# Shaping a minibinder against an AraC family regulator

The target is a bacterial protein from the AraC family of transcriptional regulators, and the sequence used here may cover just one domain.

Target sequence: MSAQQRRHSVDVITQEESMLDAKEIISTRAKPSAVIRMTIAREMMPELFGPALEEIFDQLRTQGVISSGPAYAYHLRMDPEVFDFEAGVTVASPVTPAGRVEAGELPAHSQVARATYTGPYEGLGPAWGEFDGWVKEEGHTPEESLWEVYISGPESSTDPSTWRTDLYRPLKDS

The site spans helices, strands and loops, mixing prolines and aromatic rings with many acidic side chains. A 79-residue minibinder faces it, mainly through its fourth helix.

Starting binder: MSERFRILSPEELEEFKRVARGEPEFEALVEFAERYPKEFEDPRVAWGFRRLAKVVAEGLSEEKRRVLRRLVREVFRRR

This is the structural model for those sequences.
């Protein structure tokens, strides 16, 4: 292989084809979190989610509680008209409840499908579609809950093609 | 009142581009606002953009910092 060809291999721009990578089935442990539980009409999510995260981070700062991971949205069930979920941030120690913020947790799951989506948030819907298809092809029955973890996004890069969101779908034991 | 964020006009963007020239991180924020205006309607984007802009502003002269803060205010003004 020539030096020119090796340089082109190293210069390959990262991927444009797959919506998902790192698909696997794992267990997860409970993680202490500061959470705000919301049950809202789906169309209100754009207006309500950001303020919820701001309230959580304001409480962490005020109480001196250290975040230990990225923000997440944990949906307890999927409904055609309603999001029923917790906005959350994992923490090194429990918060004291204040305002809407409660001491909660990102729950443990004995069997969870997970994958990474890289790209703009507009693509999360199609990414979930591909992910759910893979879960069914693997012979699993999903539970009603699911969550997204916002690993990196607009706070670290102005290029939406680089943003990373981890998708998690708990599975029924079988 | 609408909760949707407005799209900056080319004239508004011209001033921000002029001031950001020579500051790669500031230029990137202006380019994002130009290329992805609808993304600001996503609260995850809105929140992340504000955080990144704050970090970038700390590395700028006071004159450029004021203009970057104005960019942030303008991208989040409601239509």
């Amino acid at each position: 292989m020539s030096a020119q060809q090796r340089r082109h291999s190293v210069d390959v721009i990262t991927q444009e084809e797959s919506m998902l990578d790192a698909k696997e089935i794992i267990s997860t442990r409970a993680k202490p979190s500061a959470v705000i539980r919301m049950t809202i009409a789906r169309e209100m999510m754009p207006e309500l989610f950001g303020p919820a995260l701001e309230e959580i981070f304001d409480q962490l700062r005020t109480q001196g509680v250290i975040s230990s991971g990225p923000a997440y949205a944990y949906h307890l069930r999927m409904d055609p008209e309603v999001f029923d979920f917790e906005a959350g941030v994992t923490v090194a120690s429990p918060v004291t409840p204040a305002g809407r913020v409660e001491a909660g947790e990102l729950p443990a799951h004995s069997q969870v499908a997970r994958a990474t989506y890289t790209g703009p948030y507009e693509g999360l819907g199609p990414a979930w579609g591909e992910f759910d298809g893979w879960v069914k092809e693997e012979g699993h029955t999903p539970e009603e809950s699911l969550w997204e973890v916002y690993i990196s996004g607009p706070e670290s890069s102005t290029d939406p093609s680089t943003w990373r969101t981890d998708l998690y779908r708990p599975l029924k034991d079988s | 009142m609408s909760e949707r964020f407005r799209i900056l006009s080319p004239e508004e963007l011209e001033e921000f581009k002029r001031v950001a020239r020579g500051e790669p991180e500031f230029e990137a924020l202006v380019e994002f606002a130009e290329r992805y205006p609808k993304e600001f309607e996503d609260p995850r984007v809105a929140w992340g953009f504000r955080r990144l802009a704050k970090v970038v502003a700390e590395g700028l002269s006071e004159e450029k910092r004021r203009v970057l803060r104005r960019l942030v205010r303008e991208v989040f003004r409601r239509r």

All complexes here are computer models, so structures and binding outcomes are predicted, not measured. Each candidate makes one substitution in the baseline, the best binder so far, which is initially the starting sequence.

## Along the binder's fourth helix

Is the predicted effect of W47P on affinity enhancing, neutral or detrimental?

Strongly detrimental. The binder's Trp47 rests against the target's Leu53, Glu54 and Phe57, whereas the proline candidate cannot be placed reliably. Proline removes a broad ring and a backbone hydrogen-bond donor, so both packing and the helix probably suffer.

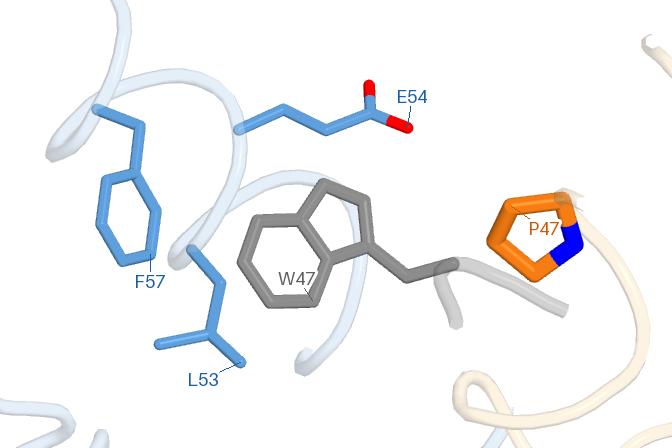
W47P overlaid on the baseline pose near Leu53, Glu54 and Phe57, with the old side chain gray, the new one orange and target residues blue. Dashes in these pictures mark polar contacts in a single prediction; the text counts only contacts that most of the models share.

Will G48L let the binder engage the target more strongly?

No, much less strongly, by prediction. The binder's Gly48 just grazes the target's Pro154 and Glu155, and with leucine the docking becomes uncertain. The helix may pass too close to this loop to allow a bulky side chain.

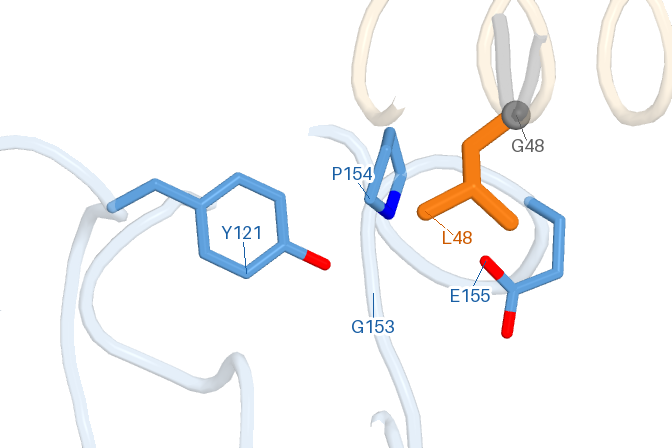
G48L overlaid on the baseline pose, with the target's Tyr121, Gly153, Pro154 and Glu155.

What would you expect R50G to do to binding strength, if anything?

Probably nothing. The binder's Arg50 only brushes the target's Glu54, and glycine makes no lasting contact. Meanwhile the binder's Lys54 forms a salt bridge with that glutamate, while its Trp47 leaves Glu54 and hydrogen-bonds to the backbone of the target's Gly50. These shifts may cancel out, and the baseline stands.

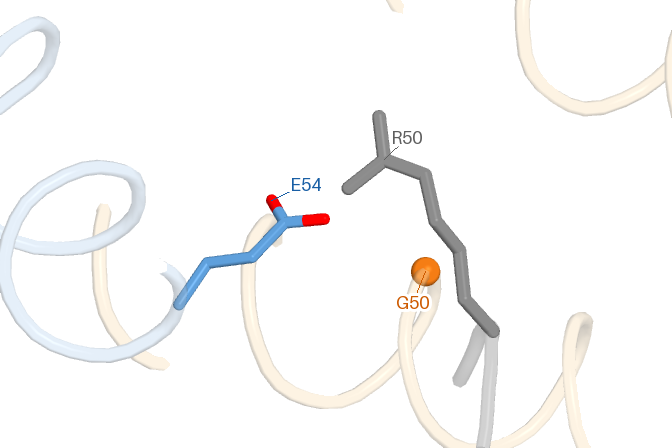
R50G beside the target's Glu54.

True or false: L52I would cost the binder some of its binding.

True, it is predicted to lose binding. The binder's Leu52 lies against the target's Glu155, but the isoleucine candidate has no dependable placement. Isoleucine is equally hydrophobic yet branches nearer the backbone, which may suit this helical position less well.

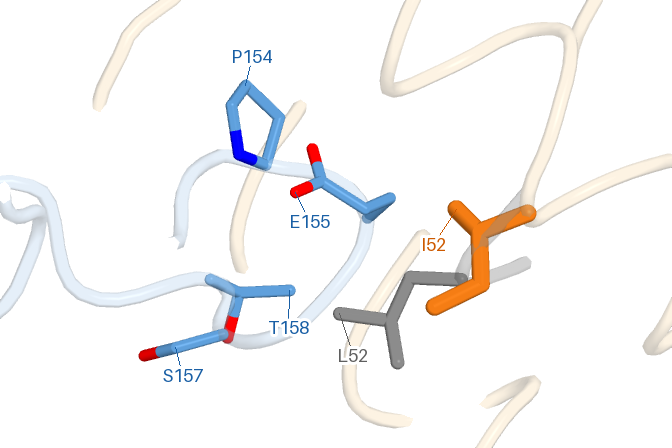
L52I with the target's Pro154, Glu155, Ser157 and Thr158.

Does F49Q enhance binding to the target?

No, it sharply reduces modelled binding. The binder's Phe49 has only a glancing contact with the target's Pro154, and glutamine leaves the binding arrangement in doubt. So faint a contact hardly explains the loss; the ring may instead support the binder's own fold.

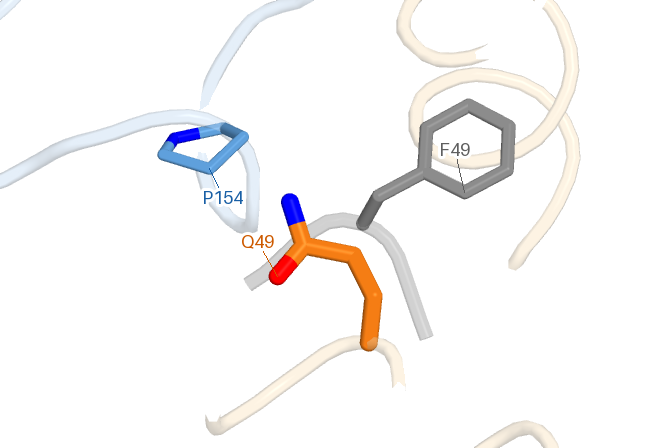
F49Q near the target's Pro154.

Can you tell whether A46R improves or worsens binding?

It improves predicted binding greatly. The binder's Ala46 has no consistent hold on the target, while arginine lies against the target's Pro46 and hydrogen-bonds to its backbone. A long side chain with a donor at its tip apparently spans a gap that alanine cannot. A46R joins the baseline.

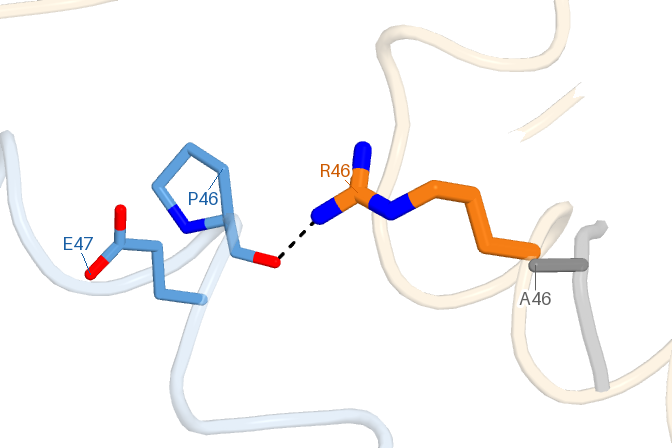
A46R with the target's Pro46 and Glu47.

## Around the target's Pro160

How would you classify Y36W: enhancing, neutral or detrimental?

Detrimental, in the model. Tyr36, in a binder loop, leans on the target's Pro160, and tryptophan does the same. Aromatic faces pair well with proline, but the larger ring adds no new partner. The contacts leave the decline unexplained.

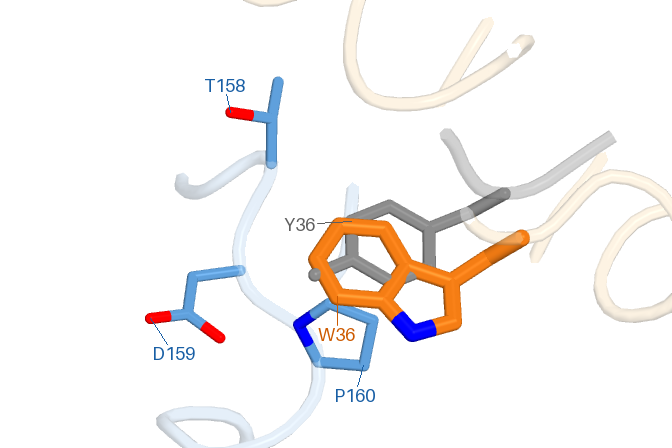
Y36W with the target's Thr158, Asp159 and Pro160.

Will Y36N give the binder a stronger grip?

No, a far weaker one is predicted. Asparagine scarcely reaches the target's Pro160, which tyrosine covers. Taken with the tryptophan result, this suggests that an aromatic ring matters here and that tyrosine's size fits better.

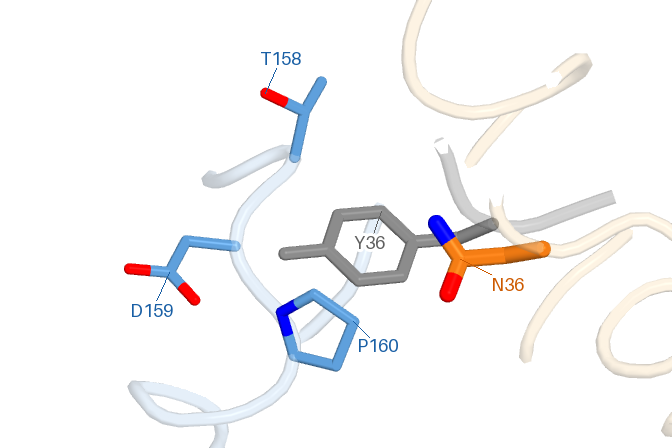
Y36N with the target's Thr158, Asp159 and Pro160.

What, if anything, should E39R do to the strength of binding?

Probably weaken it. Glu39, in the binder's third helix, sits close to the similarly charged Glu122 of the target. Arginine turns that pairing into a salt bridge and nestles against the target's Pro120, Glu122 and Pro160. These contacts look favorable and do not account for the result, so the baseline keeps glutamate.

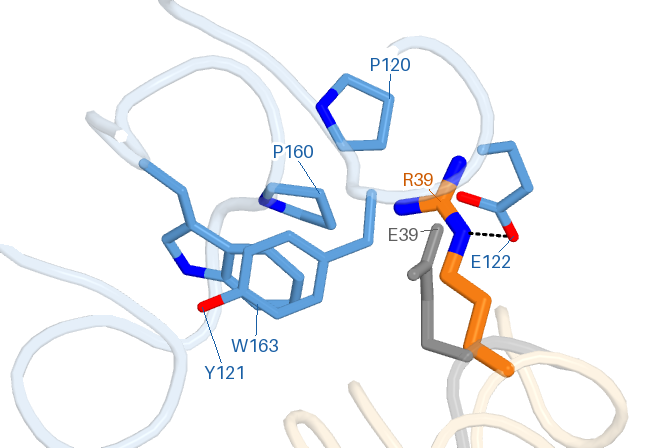
E39R among the target's Pro120, Tyr121, Glu122, Pro160 and Trp163.

True or false: F32H would sacrifice some binding.

True, and the predicted loss is large. From the binder's second helix, Phe32 presses on the target's Thr158, Pro160 and Trp163. Histidine retains Thr158 and Trp163 but loses Pro160, and the binder's Trp47 slips off the target's Glu54. A smaller, more polar ring seems a poor match for this largely hydrophobic patch.

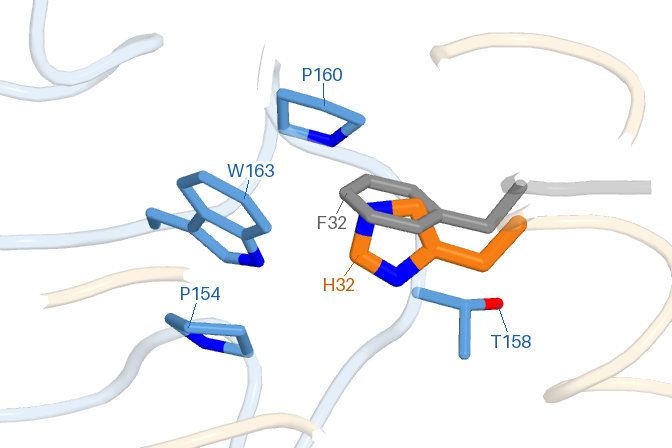
F32H with the target's Pro154, Thr158, Pro160 and Trp163.

## The fourth helix and its neighbors

Does the P43G candidate bind the target better?

Yes, it enhances computed binding. Pro43, at the start of the binder's fourth helix, sits against the target's Met45 and Pro46. Glycine trades that packing for a hydrogen bond between its own backbone and that of Pro46, although the binder's Val45 loses touch with the target's Pro154. Removing the ring frees a backbone NH and may allow a closer approach. P43G is carried forward alongside A46R.

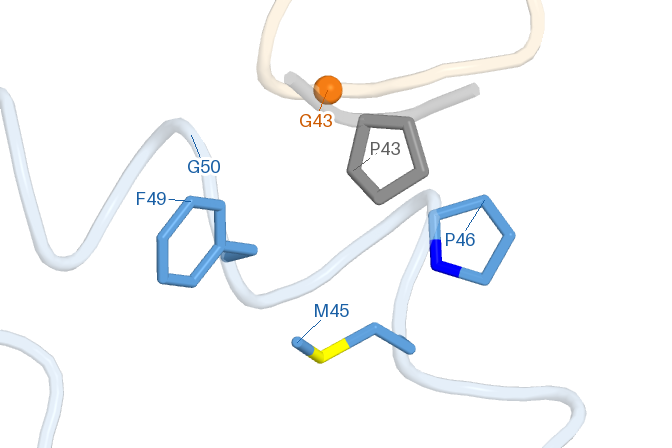
P43G with the target's Met45, Pro46, Phe49 and Gly50.

Does R44I improve or worsen binding?

It worsens predicted binding severely. The binder's Arg44 runs along the target's Phe49, Tyr121 and Tyr150, hydrogen-bonds to Tyr150 and forms a salt bridge with Glu148. With isoleucine, no convincing complex emerges. This aromatic recess with an acidic partner seems to need arginine's reach and charged tip, both of which isoleucine lacks.

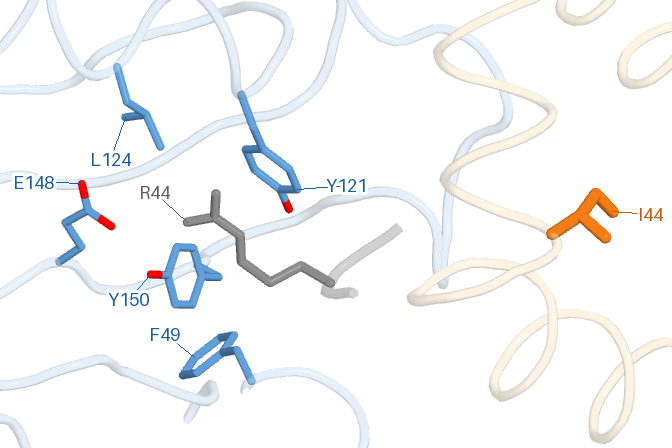
R44I overlaid on the baseline pose, with the target's Phe49, Tyr121, Leu124, Glu148 and Tyr150.

Would you call F49W enhancing, neutral or detrimental for affinity?

Highly detrimental, by prediction. The binder's Phe49 still only skims the target's Pro154, and the tryptophan candidate's position is unresolved. Since a polar side chain and a larger aromatic one both fare badly, this spot may be fitted closely to phenylalanine, perhaps within the binder itself.

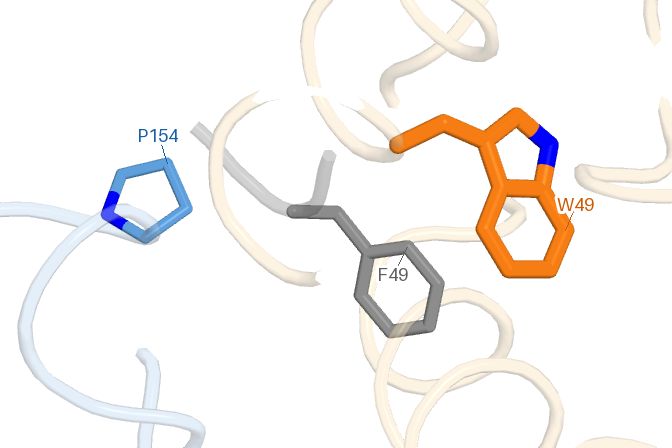
F49W overlaid on the baseline pose near the target's Pro154.

Will A33V help the binder engage the target more strongly?

Yes, the model has it binding more strongly. Neither alanine nor valine at this position in the binder's second helix keeps contact with the target. Elsewhere, however, the binder's Glu39 settles against the target's Pro160, and its Arg46 and Arg51 form salt bridges with the target's Glu47 and Glu54, respectively. The effect is presumably indirect, perhaps a shift in how the helices pack. A33V enters the baseline.

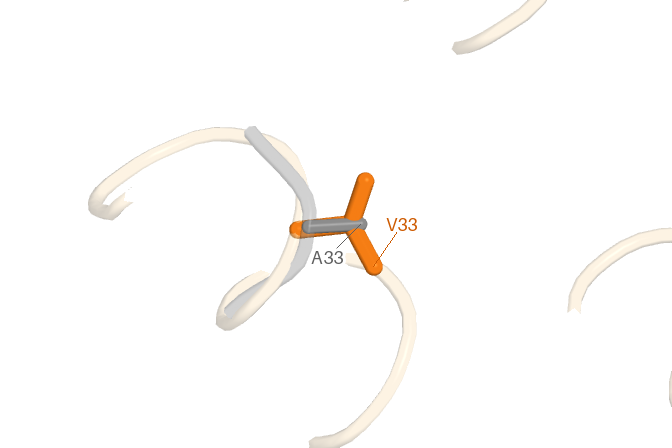
A33V, with no target residue close enough to be drawn.

What do you expect V45F to do to binding?

Probably weaken it a great deal. The binder's Val45 tucks against the target's Tyr121 and Trp163. Phenylalanine keeps these and adds Pro154, and the binder's Leu52 reaches the target's Ser157. But the binder's Gly43 loses its backbone hydrogen bond, Glu39 leaves the target's Pro160, and Arg44 leaves the target's Phe49. The large ring likely pries neighboring contacts apart.

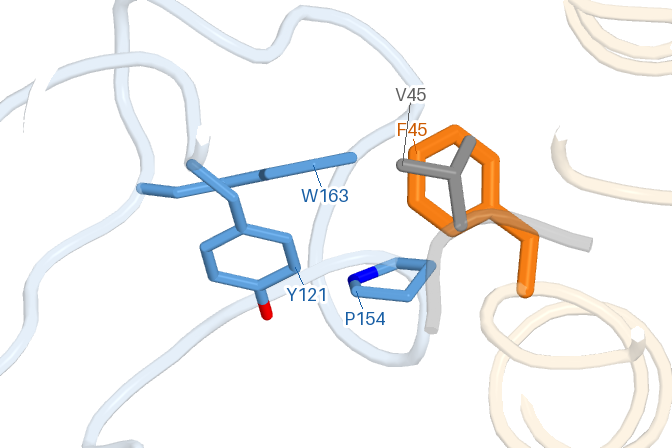
V45F with the target's Tyr121, Pro154 and Trp163.

True or false: G43P would cost the binder some binding.

True, predicted binding falls. Restoring proline replaces Gly43's backbone hydrogen bond to the target's Pro46 with simple packing, and the binder's Arg51 loses its salt bridge to the target's Glu54. Glycine is thus favored with or without A33V, consistent with a benefit from its free backbone NH. The baseline keeps Gly43.

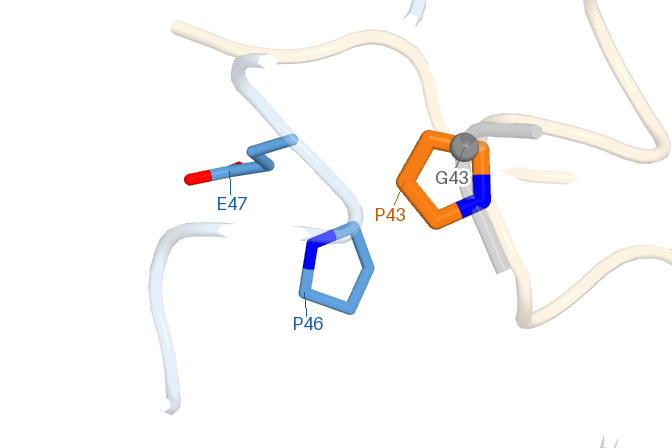
G43P with the target's Pro46 and Glu47.

## The whole interface

The best design combines A46R, P43G and A33V. Its interface is modelled with confidence, and it is predicted to bind far better than the starting sequence.

Final binder: MSERFRILSPEELEEFKRVARGEPEFEALVEFVERYPKEFEDGRVRWGFRRLAKVVAEGLSEEKRRVLRRLVREVFRRR

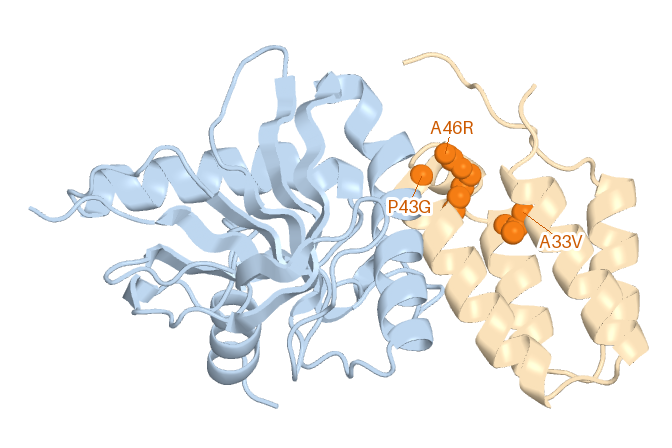
The final complex, with the target pale blue, the binder pale orange and the side chains that differ from the start as orange spheres.

The predictions favor well-fitted rings on the binder: Trp47 against the target helix bearing Glu54, Phe32 over the target's Pro160 and Trp163, and Tyr36 on Pro160. They also favor the binder's Phe49 and Leu52 over the replacements tried, and valine at 33 despite its lack of target contact.

Arginine is preferred at binder position 46, where it pairs with the target's Glu47, and at 44, where it lies along the target's Phe49 and Tyr121, although its earlier bridge to Glu148 is not seen in the final model. The binder's Arg50 and Arg51 both end up paired with the target's Glu54, though Arg50 appears dispensable in the starting design. Where the chains come close, the models prefer small binder residues: glycine at 43 and 48, and valine at 45.

The predictions argue against proline at binder positions 43 and 47, extra bulk at 36, 45, 48 and 49, and smaller polar replacements for the rings at 32, 36 and 49. They also caution against adding positive charge just because the site is acidic: arginine at 39 gains a salt bridge and is still expected to bind less well.